The target was a DUF86 domain-containing protein from Candidatus Methanollivieraceae.

Target sequence: MNELTRALVEALQKDLGFLAKGVIAHSCEEIEKNDSNLKKEDLPILFDHVEKRIAFIKDEITARRIVGQLSDRFG

Starting nanobody, numbered sequentially along the chain: QVQLVESGGGLVQAGGSLTLSCVASGRTSSIRAMGWFRQAPGKEREFVAAIRWGTGSTNYADSVKGRFTISRDDAKNTVYLQMNSLKPEETAVYYCAAMVRYGKLSLISAYAYWGQGTQVTVSS

Co-folded model of the target and the binder:
């Protein structure tokens, strides 16, 4: 897991706890990336997929709040 | 598939105030942020202010901090720019813009949809 991916997982743990790693890993797979080759330029499309996964787990309002916070921090 | 319509521009004396509005229509559920840019004659379009839809977090150009306030009305898909203590050098066409993918609020290339602009003229 590269430094970017690790930082994203850590940032999500506050809101998603144990699920954070899986959400990031699955979202990377959706964009044909993995936890070793993810780059900052991938984040706009990655965050679309992260949002959809969080919306399924929780709801759309919570997903947009969480991903908005990620985008503010890592954007 | 997002349409943006600005309003509220006009002529105002230096030191005065104006409120700009921008109404979004179409696929508004795709909006992640909305913002304001401006373009003075002979200059490049520059960032003024933006608000992230999910969090309500804001970003302002340094030149307008403390004088301009961006706000939103989620029910109306509308963003407002309150401009106070206006200066002549703030004369420009003001553009509303919408971001439909996540990106940096101040980055012009992150905004996919644009209004036609509204003229603000600040006289001495």
């Amino acid at each position: 897991m590269n430094e970017l991916t690790r930082a994203l997982v850590e940032a999500l743990q506050k809101d998603l706890g144990f699920l954070a790693k899986g959400v990031i890993a699955h979202s990377c797979e959706e964009i044909e990336k993995n936890d070793s080759n993810l780059k900052k330029e991938d984040l706009p499309i990655l965050f679309d997929h992260v949002e959809k996964r969080i919306a399924f787990i929780k709801d759309e309002i919570t997903a947009r709040r969480i991903v908005g916070q990620l985008s503010d921090r890592f954007g | 598939q997002v349409q943006l319509v600005e309003s509220g521009g006009g002529l105002v004396q230096a030191g005065g105030s104006l409120t700009l509005s921008c109404v979004a229509s179409g696929r508004t559920s795709s909006i992640r942020a909305m913002g304001w840019f401006r373009q003075a004659p002979g200059k490049e379009r520059e960032f003024v202010a933006a608000i992230r839809w999910g969090t309500g977090s804001t970003n302002y150009a340094d030149s307008v901090k403390g004088r301009f306030t961006i706000s939103r009305d989620d029910a109306k898909n509308t963003v407002y720019l309150q401009m106070n203590s206006l200066k002549p050098e703030e004369t420009a066409v003001y553009y509303c813009a919408a971001m439909v993918r996540y990106g940096k609020l101040s980055l012009i290339s992150a905004y996919a949809y644009w209004g036609q602009g509204t003229q603000v003229t600040v006289s001495s």

All structures and outcomes here are computed predictions, plausible but untested by experiment.

## Candidate 1: positions 32 and 55

The binder's arginine 32 (CDR1) was changed to tyrosine and threonine 55 (CDR2) to histidine. Neither had assignable contacts, because the starting baseline lacked a reliable pose. The candidate ranked lower and was dropped. Its placement was also uncertain, leaving no structural explanation.

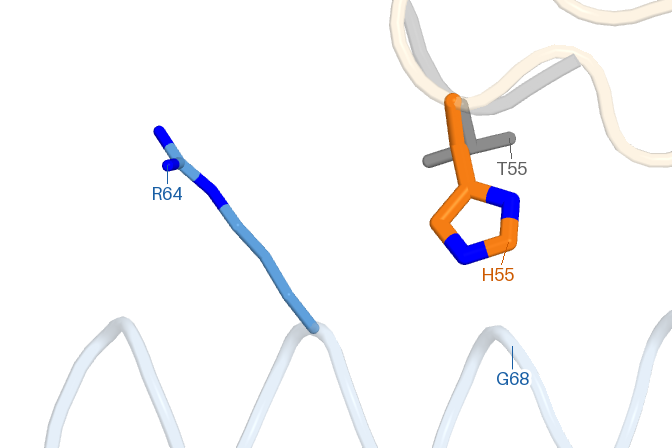
Threonine 55 to histidine near target Arg64 and Gly68, with the old binder overlaid on the new pose (old side chain gray, new orange, target residues blue). In every panel, a dashed line is a polar contact in that particular model; a bond that most other predictions lack is treated as absent in the text.

## Candidate 2: position 32

Arginine 32 to tyrosine was tried alone on the same unplaced baseline. It underperformed in silico and still found no dependable pose. Losing a positive charge may have mattered, but no contacts could confirm this.

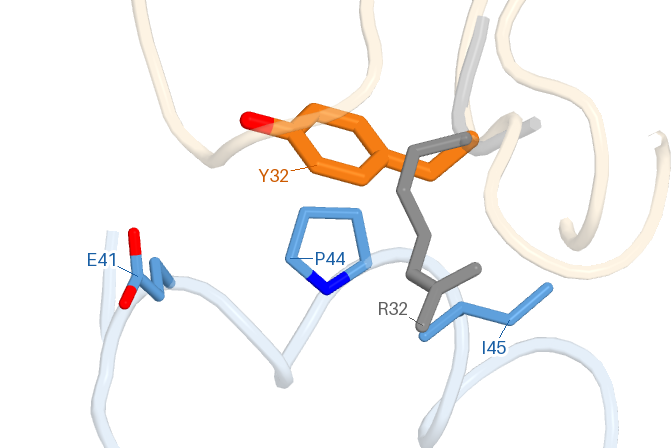
Arginine 32 to tyrosine near target Glu41, Pro44 and Ile45, with the old binder overlaid on the new pose.

## Candidate 3: position 53

CDR2 tryptophan 53, whose contacts were likewise unknown, became tyrosine. Predicted affinity increased, and this became the baseline. The binder now had a defined pose, yet Tyr53 made no lasting target contact. The smaller ring may have helped indirectly, through the shape of its loop.

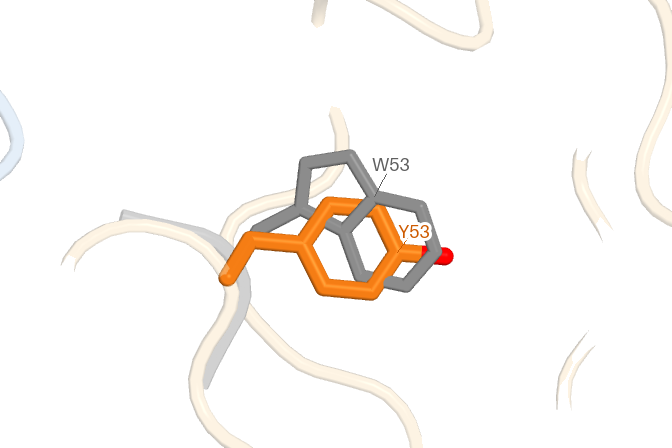
Tryptophan 53 to tyrosine, with no target residue close enough to draw.

## Candidate 4: position 52

Arginine 52 in CDR2 was changed to phenylalanine. The arginine had rested against target Gly68 and Asp72, hydrogen-bonded to Ser71 and formed a salt bridge with Asp72. The edit was predicted to weaken binding greatly and was discarded. The pose became unreliable, probably because a nonpolar ring could replace neither polar interaction.

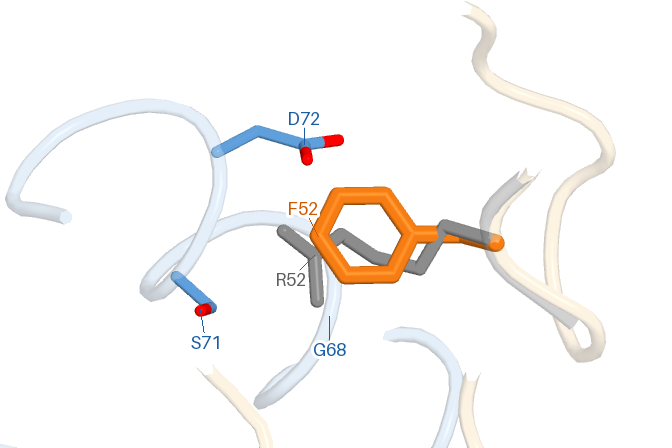
Arginine 52 to phenylalanine, overlaid on the earlier pose beside target Gly68, Ser71 and Asp72.

## Candidate 5: positions 31 and 102

Isoleucine 31, which grazed target Arg64, became arginine, and CDR3 tyrosine 102 became valine. The tyrosine had lain against target Phe47, Glu51, Val67 and Ser71, hydrogen-bonding to Glu51. The candidate ranked far lower and was dropped. No clear pose survived. Valine probably could not cover the ring's footprint, though Arg31 might also have repelled target Arg64.

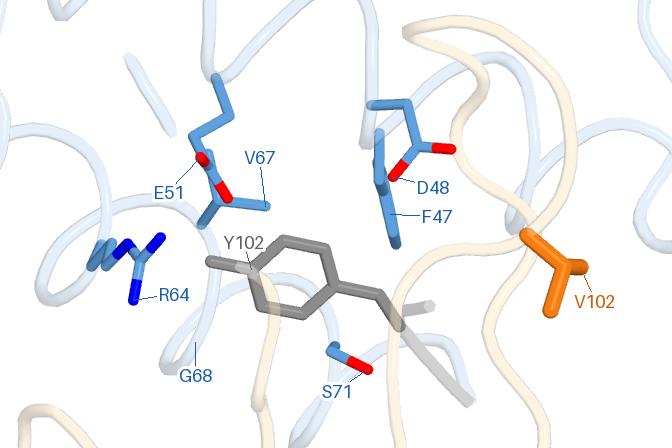
Tyrosine 102 to valine, overlaid on the earlier pose among target residues including Phe47, Glu51 and Val67.

## Candidate 6: position 54

CDR2 glycine 54, in marginal contact with target Arg64 and Arg65, became leucine. Predicted affinity was essentially unchanged, so the baseline stayed. Leu54 packed against both arginines, but binder Arg101 lost contact with target Pro44, perhaps cancelling the gain.

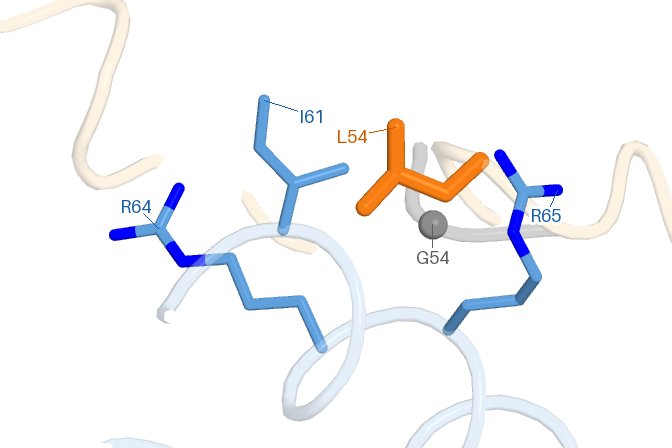
Glycine 54 to leucine beside target Ile61, Arg64 and Arg65.

## Candidate 7: positions 30 and 32

Serine 30 became isoleucine and arginine 32 became tyrosine. The serine had brushed target Arg64, while the arginine formed a salt bridge with target Glu51 despite lying near the like-charged Arg64. Predicted affinity decreased sharply, and both edits were discarded. The pose was no longer dependable. Losing the salt bridge was a plausible cause, although Ile30 could have contributed.

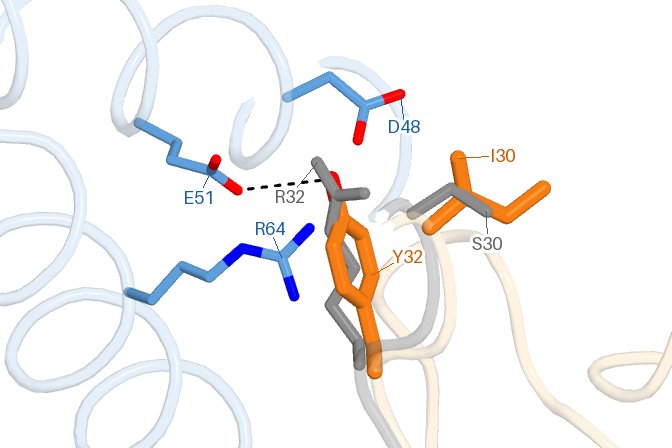
Arginine 32 to tyrosine and serine 30 to isoleucine near target Asp48, Glu51 and Arg64.

## Candidate 8: positions 102 and 107

In CDR3, tyrosine 102 became tryptophan and leucine 107 became lysine. The tyrosine had touched target Phe47, Glu51, Val67 and Ser71, whereas the leucine had no stable contact. The pair outperformed the baseline in silico and replaced it.

Trp102 kept those contacts and the Glu51 hydrogen bond, while also reaching target Asp48, Arg64 and Gly68. Lys107 made no lasting contact. Among other shifts, binder Arg32 gained a salt bridge to target Asp48, and binder Ser29 lost a backbone hydrogen bond to target Arg64. The broader ring was a likely contributor, but neither edit was tested alone.

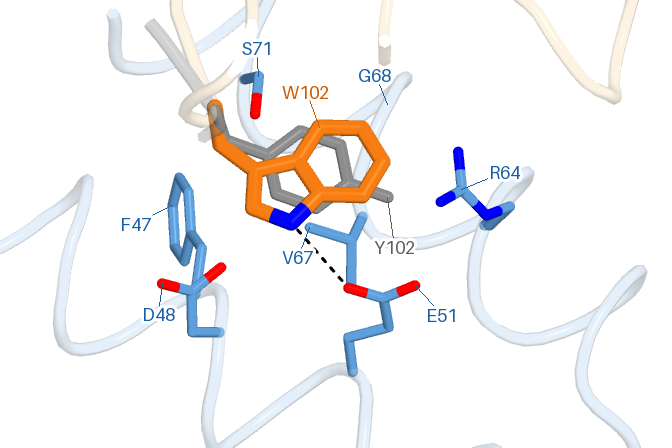
Tyrosine 102 to tryptophan among target residues including Phe47, Asp48, Glu51 and Val67.

## Candidate 9: position 55

Threonine 55, which leaned on target Arg65, became aspartate. This edit was predicted to strengthen binding and was carried forward. Asp55 kept the same contact without forming a salt bridge, so general attraction to the positive target Arg64 and Arg65 may have explained the gain.

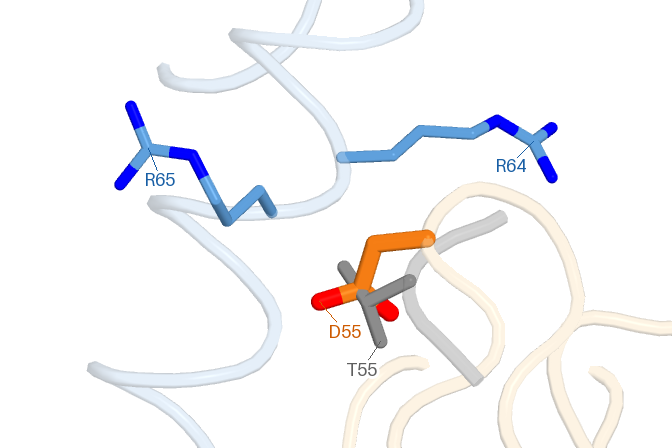
Threonine 55 to aspartate beside target Arg64 and Arg65.

## Candidate 10: positions 52 and 104

Arginine 52 became histidine and CDR3 lysine 104 became proline. The arginine had bonded to the target's Gly68 backbone and paired with Asp72, and the lysine had lain against target Asp72 and Gly75. Ranking far lower, the candidate was dropped. It had no trustworthy pose. Both edits removed positive charge near target Asp72, and proline may also have distorted the loop.

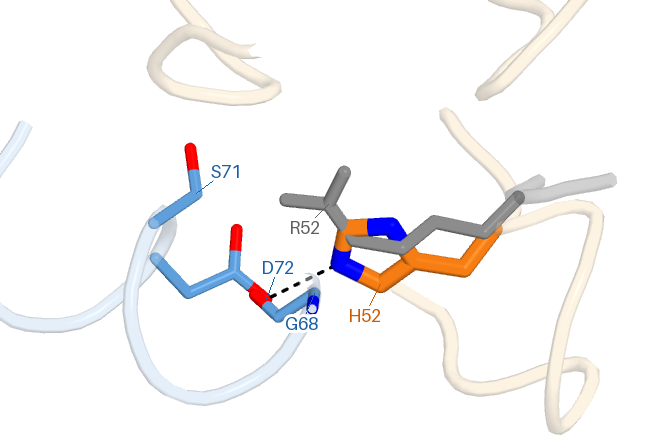
Arginine 52 to histidine near target Gly68, Ser71 and Asp72.

## Candidate 11: positions 53 and 102

Tyrosine 53 reverted to tryptophan, and tryptophan 102 to tyrosine. Tyr53 had no regular target partner, while Trp102 spanned its broad patch and hydrogen-bonded to target Asp48 and Glu51. The candidate underperformed badly in silico, and the baseline stood. Trp53 also lacked steady contacts, and Tyr102 retained only target Phe47, Val67 and Glu51, with its hydrogen bond. The smaller footprint probably hurt, but undoing the edit at 53 could have too.

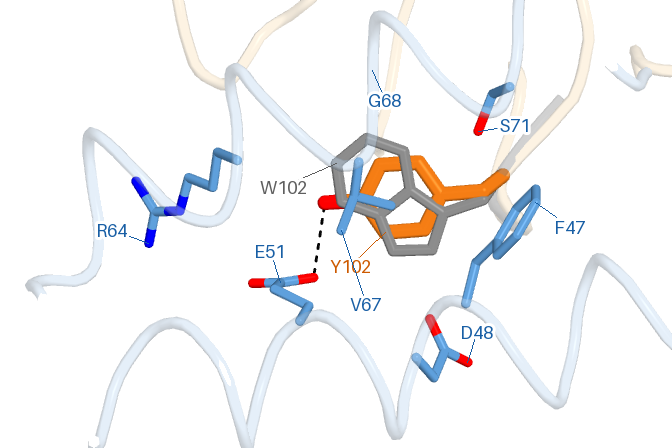
Tryptophan 102 to tyrosine among target residues including Phe47, Asp48, Glu51 and Val67.

## Candidate 12: positions 32 and 103

Arginine 32, salt-bridged to target Asp48 and Glu51, became tyrosine. So did CDR3 glycine 103, which skimmed target Ser71 and Asp72. Predicted affinity fell steeply, and neither edit was kept. The binder could not be placed reliably, perhaps through lost charge pairing, crowding at 103, or both.

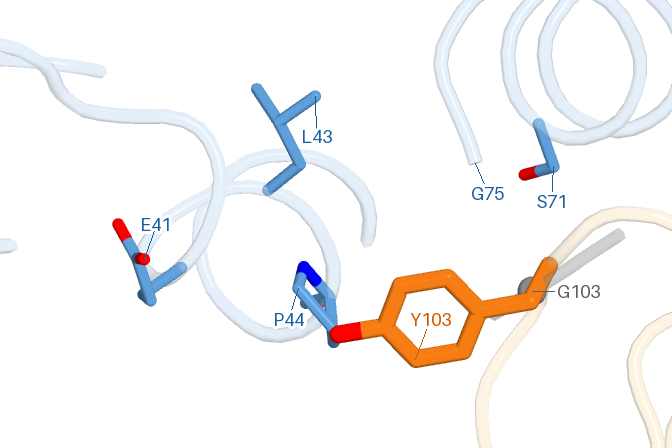
Glycine 103 to tyrosine, overlaid on the earlier pose near target residues including Pro44, Ser71 and Gly75.

## Candidate 13: position 53

Tyrosine 53, still without a steady target contact, became phenylalanine. The candidate ranked about level with the baseline, which was retained. Phe53 made no lasting contact either, suggesting that the hydroxyl mattered little.

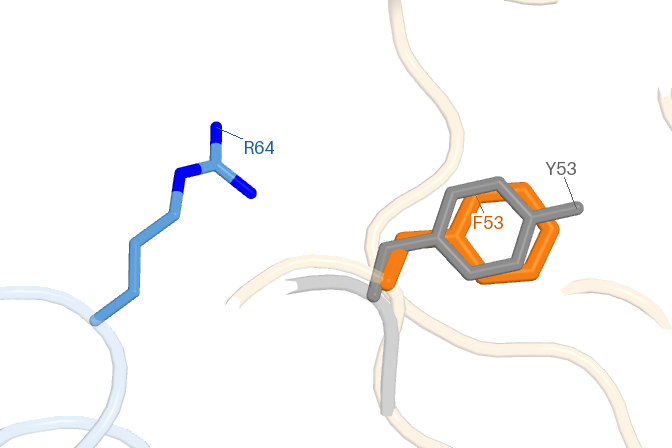
Tyrosine 53 to phenylalanine near target Arg64.

## Candidate 14: positions 32 and 54

Arginine 32, paired with target Asp48 and Glu51, became lysine, and glycine 54, just reaching target Arg64, became leucine. The candidate ranked higher and became the baseline.

Lys32 kept only the Asp48 salt bridge and sat near the like-charged target Arg64. Leu54 packed against target Glu60 and Arg64, and binder Asp55 now touched Arg64 too. Added packing with a preserved charge may have helped. Leucine alone had been neutral on an earlier baseline, however, so the credit could not be assigned.

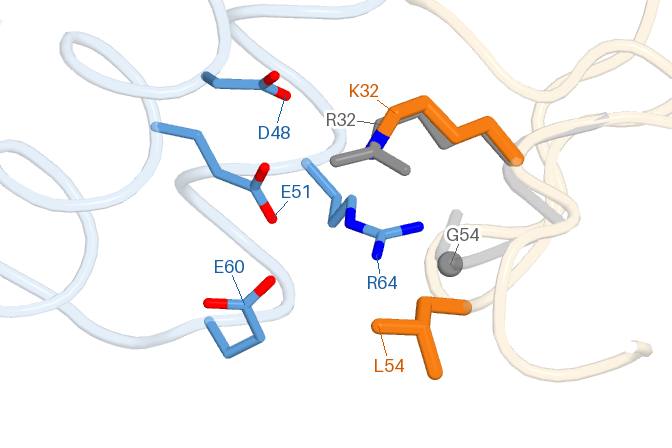
Arginine 32 to lysine and glycine 54 to leucine with target Asp48, Glu51, Glu60 and Arg64.

## Candidate 15: positions 55 and 102

Aspartate 55, lying against target Arg64 and Arg65, reverted to threonine. Tryptophan 102, covering its patch and hydrogen-bonded to target Asp48, reverted to tyrosine. Together the edits were predicted to weaken binding markedly and were rejected. Thr55 kept both contacts without the charge, and Tyr102 again reached only target Phe47, Glu51 and Val67. These losses apparently outweighed a hydrogen bond from Tyr102 and a salt bridge from binder Lys32, both to target Glu51.

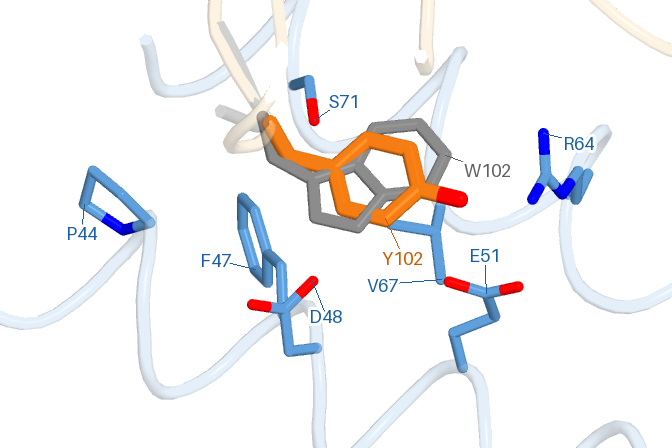
Tryptophan 102 to tyrosine among target residues including Phe47, Asp48, Glu51 and Arg64.

## Candidate 16: position 103

Glycine 103, lightly touching target Ser71 and Asp72, became tyrosine, this time alone. Predicted affinity decreased, so glycine stayed. Tyr103 met target Pro44 instead, and binder Trp102 gained contact with target Ser71. These contacts did not explain the decline, but the loop may have needed glycine's flexibility.

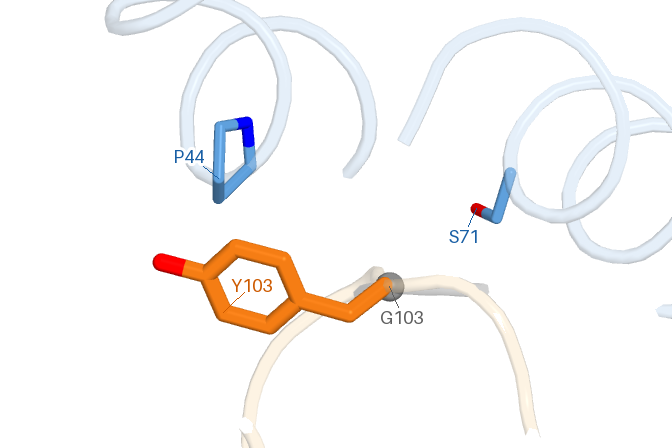
Glycine 103 to tyrosine near target Pro44 and Ser71.

## Candidate 17: position 52

Arginine 52, bonded to the target's Gly68 backbone and salt-bridged to Asp72, became tyrosine. The candidate ranked far lower and was discarded. Tyr52 touched both residues and hydrogen-bonded to the Asp72 backbone. Binder residues 102 to 104 gained contacts with target Ser71 and Asp72, while binder Arg101 left target Pro44. The new contacts seemingly could not replace the charge pair, consistent with the phenylalanine and histidine candidates.

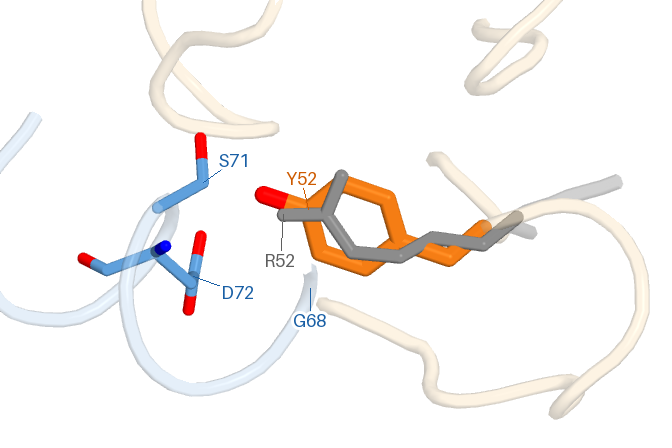
Arginine 52 to tyrosine beside target Gly68, Ser71 and Asp72.

## What the predictions favored

Candidate 14 was the best overall, ranking far above the start with a confidently modelled interface. It carried Lys32, Tyr53, Leu54, Asp55, Trp102 and Lys107.

Final sequence: QVQLVESGGGLVQAGGSLTLSCVASGRTSSIKAMGWFRQAPGKEREFVAAIRYLDGSTNYADSVKGRFTISRDDAKNTVYLQMNSLKPEETAVYYCAAMVRWGKLSKISAYAYWGQGTQVTVSS

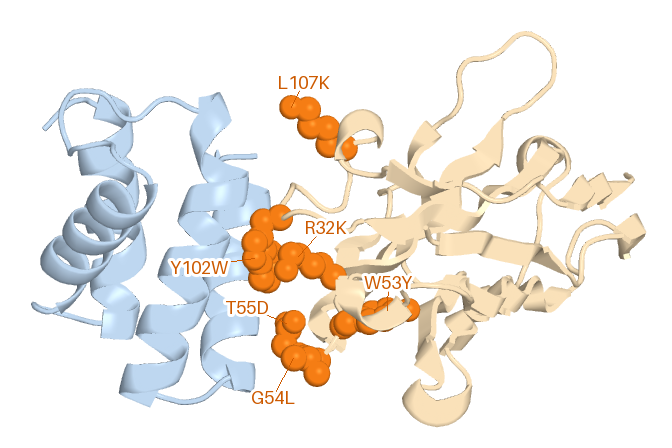
The final complex, with the target pale blue, the binder pale orange and side chains differing from the start as orange spheres.

The predictions favored a broad aromatic side chain at binder position 102, preferably tryptophan, covering target Phe47 and Val67 and hydrogen-bonding to a neighboring acid. Around it they favored matched charges: arginine at 52 for target Asp72, lysine or arginine at 32 for Asp48, and aspartate at 55 beside Arg64 and Arg65. Binder Leu54 added packing against target Glu60 and Arg64. Binder Arg101, Lys104 and Leu105 completed the interface at target Pro44, Asp72 and Gly75, though none was varied alone.

The predictions preferred tyrosine or phenylalanine to tryptophan at 53. They argued against uncharged rings at 32 or 52, a smaller side chain at 102, and a bulky replacement for glycine 103, even where such edits created new contacts.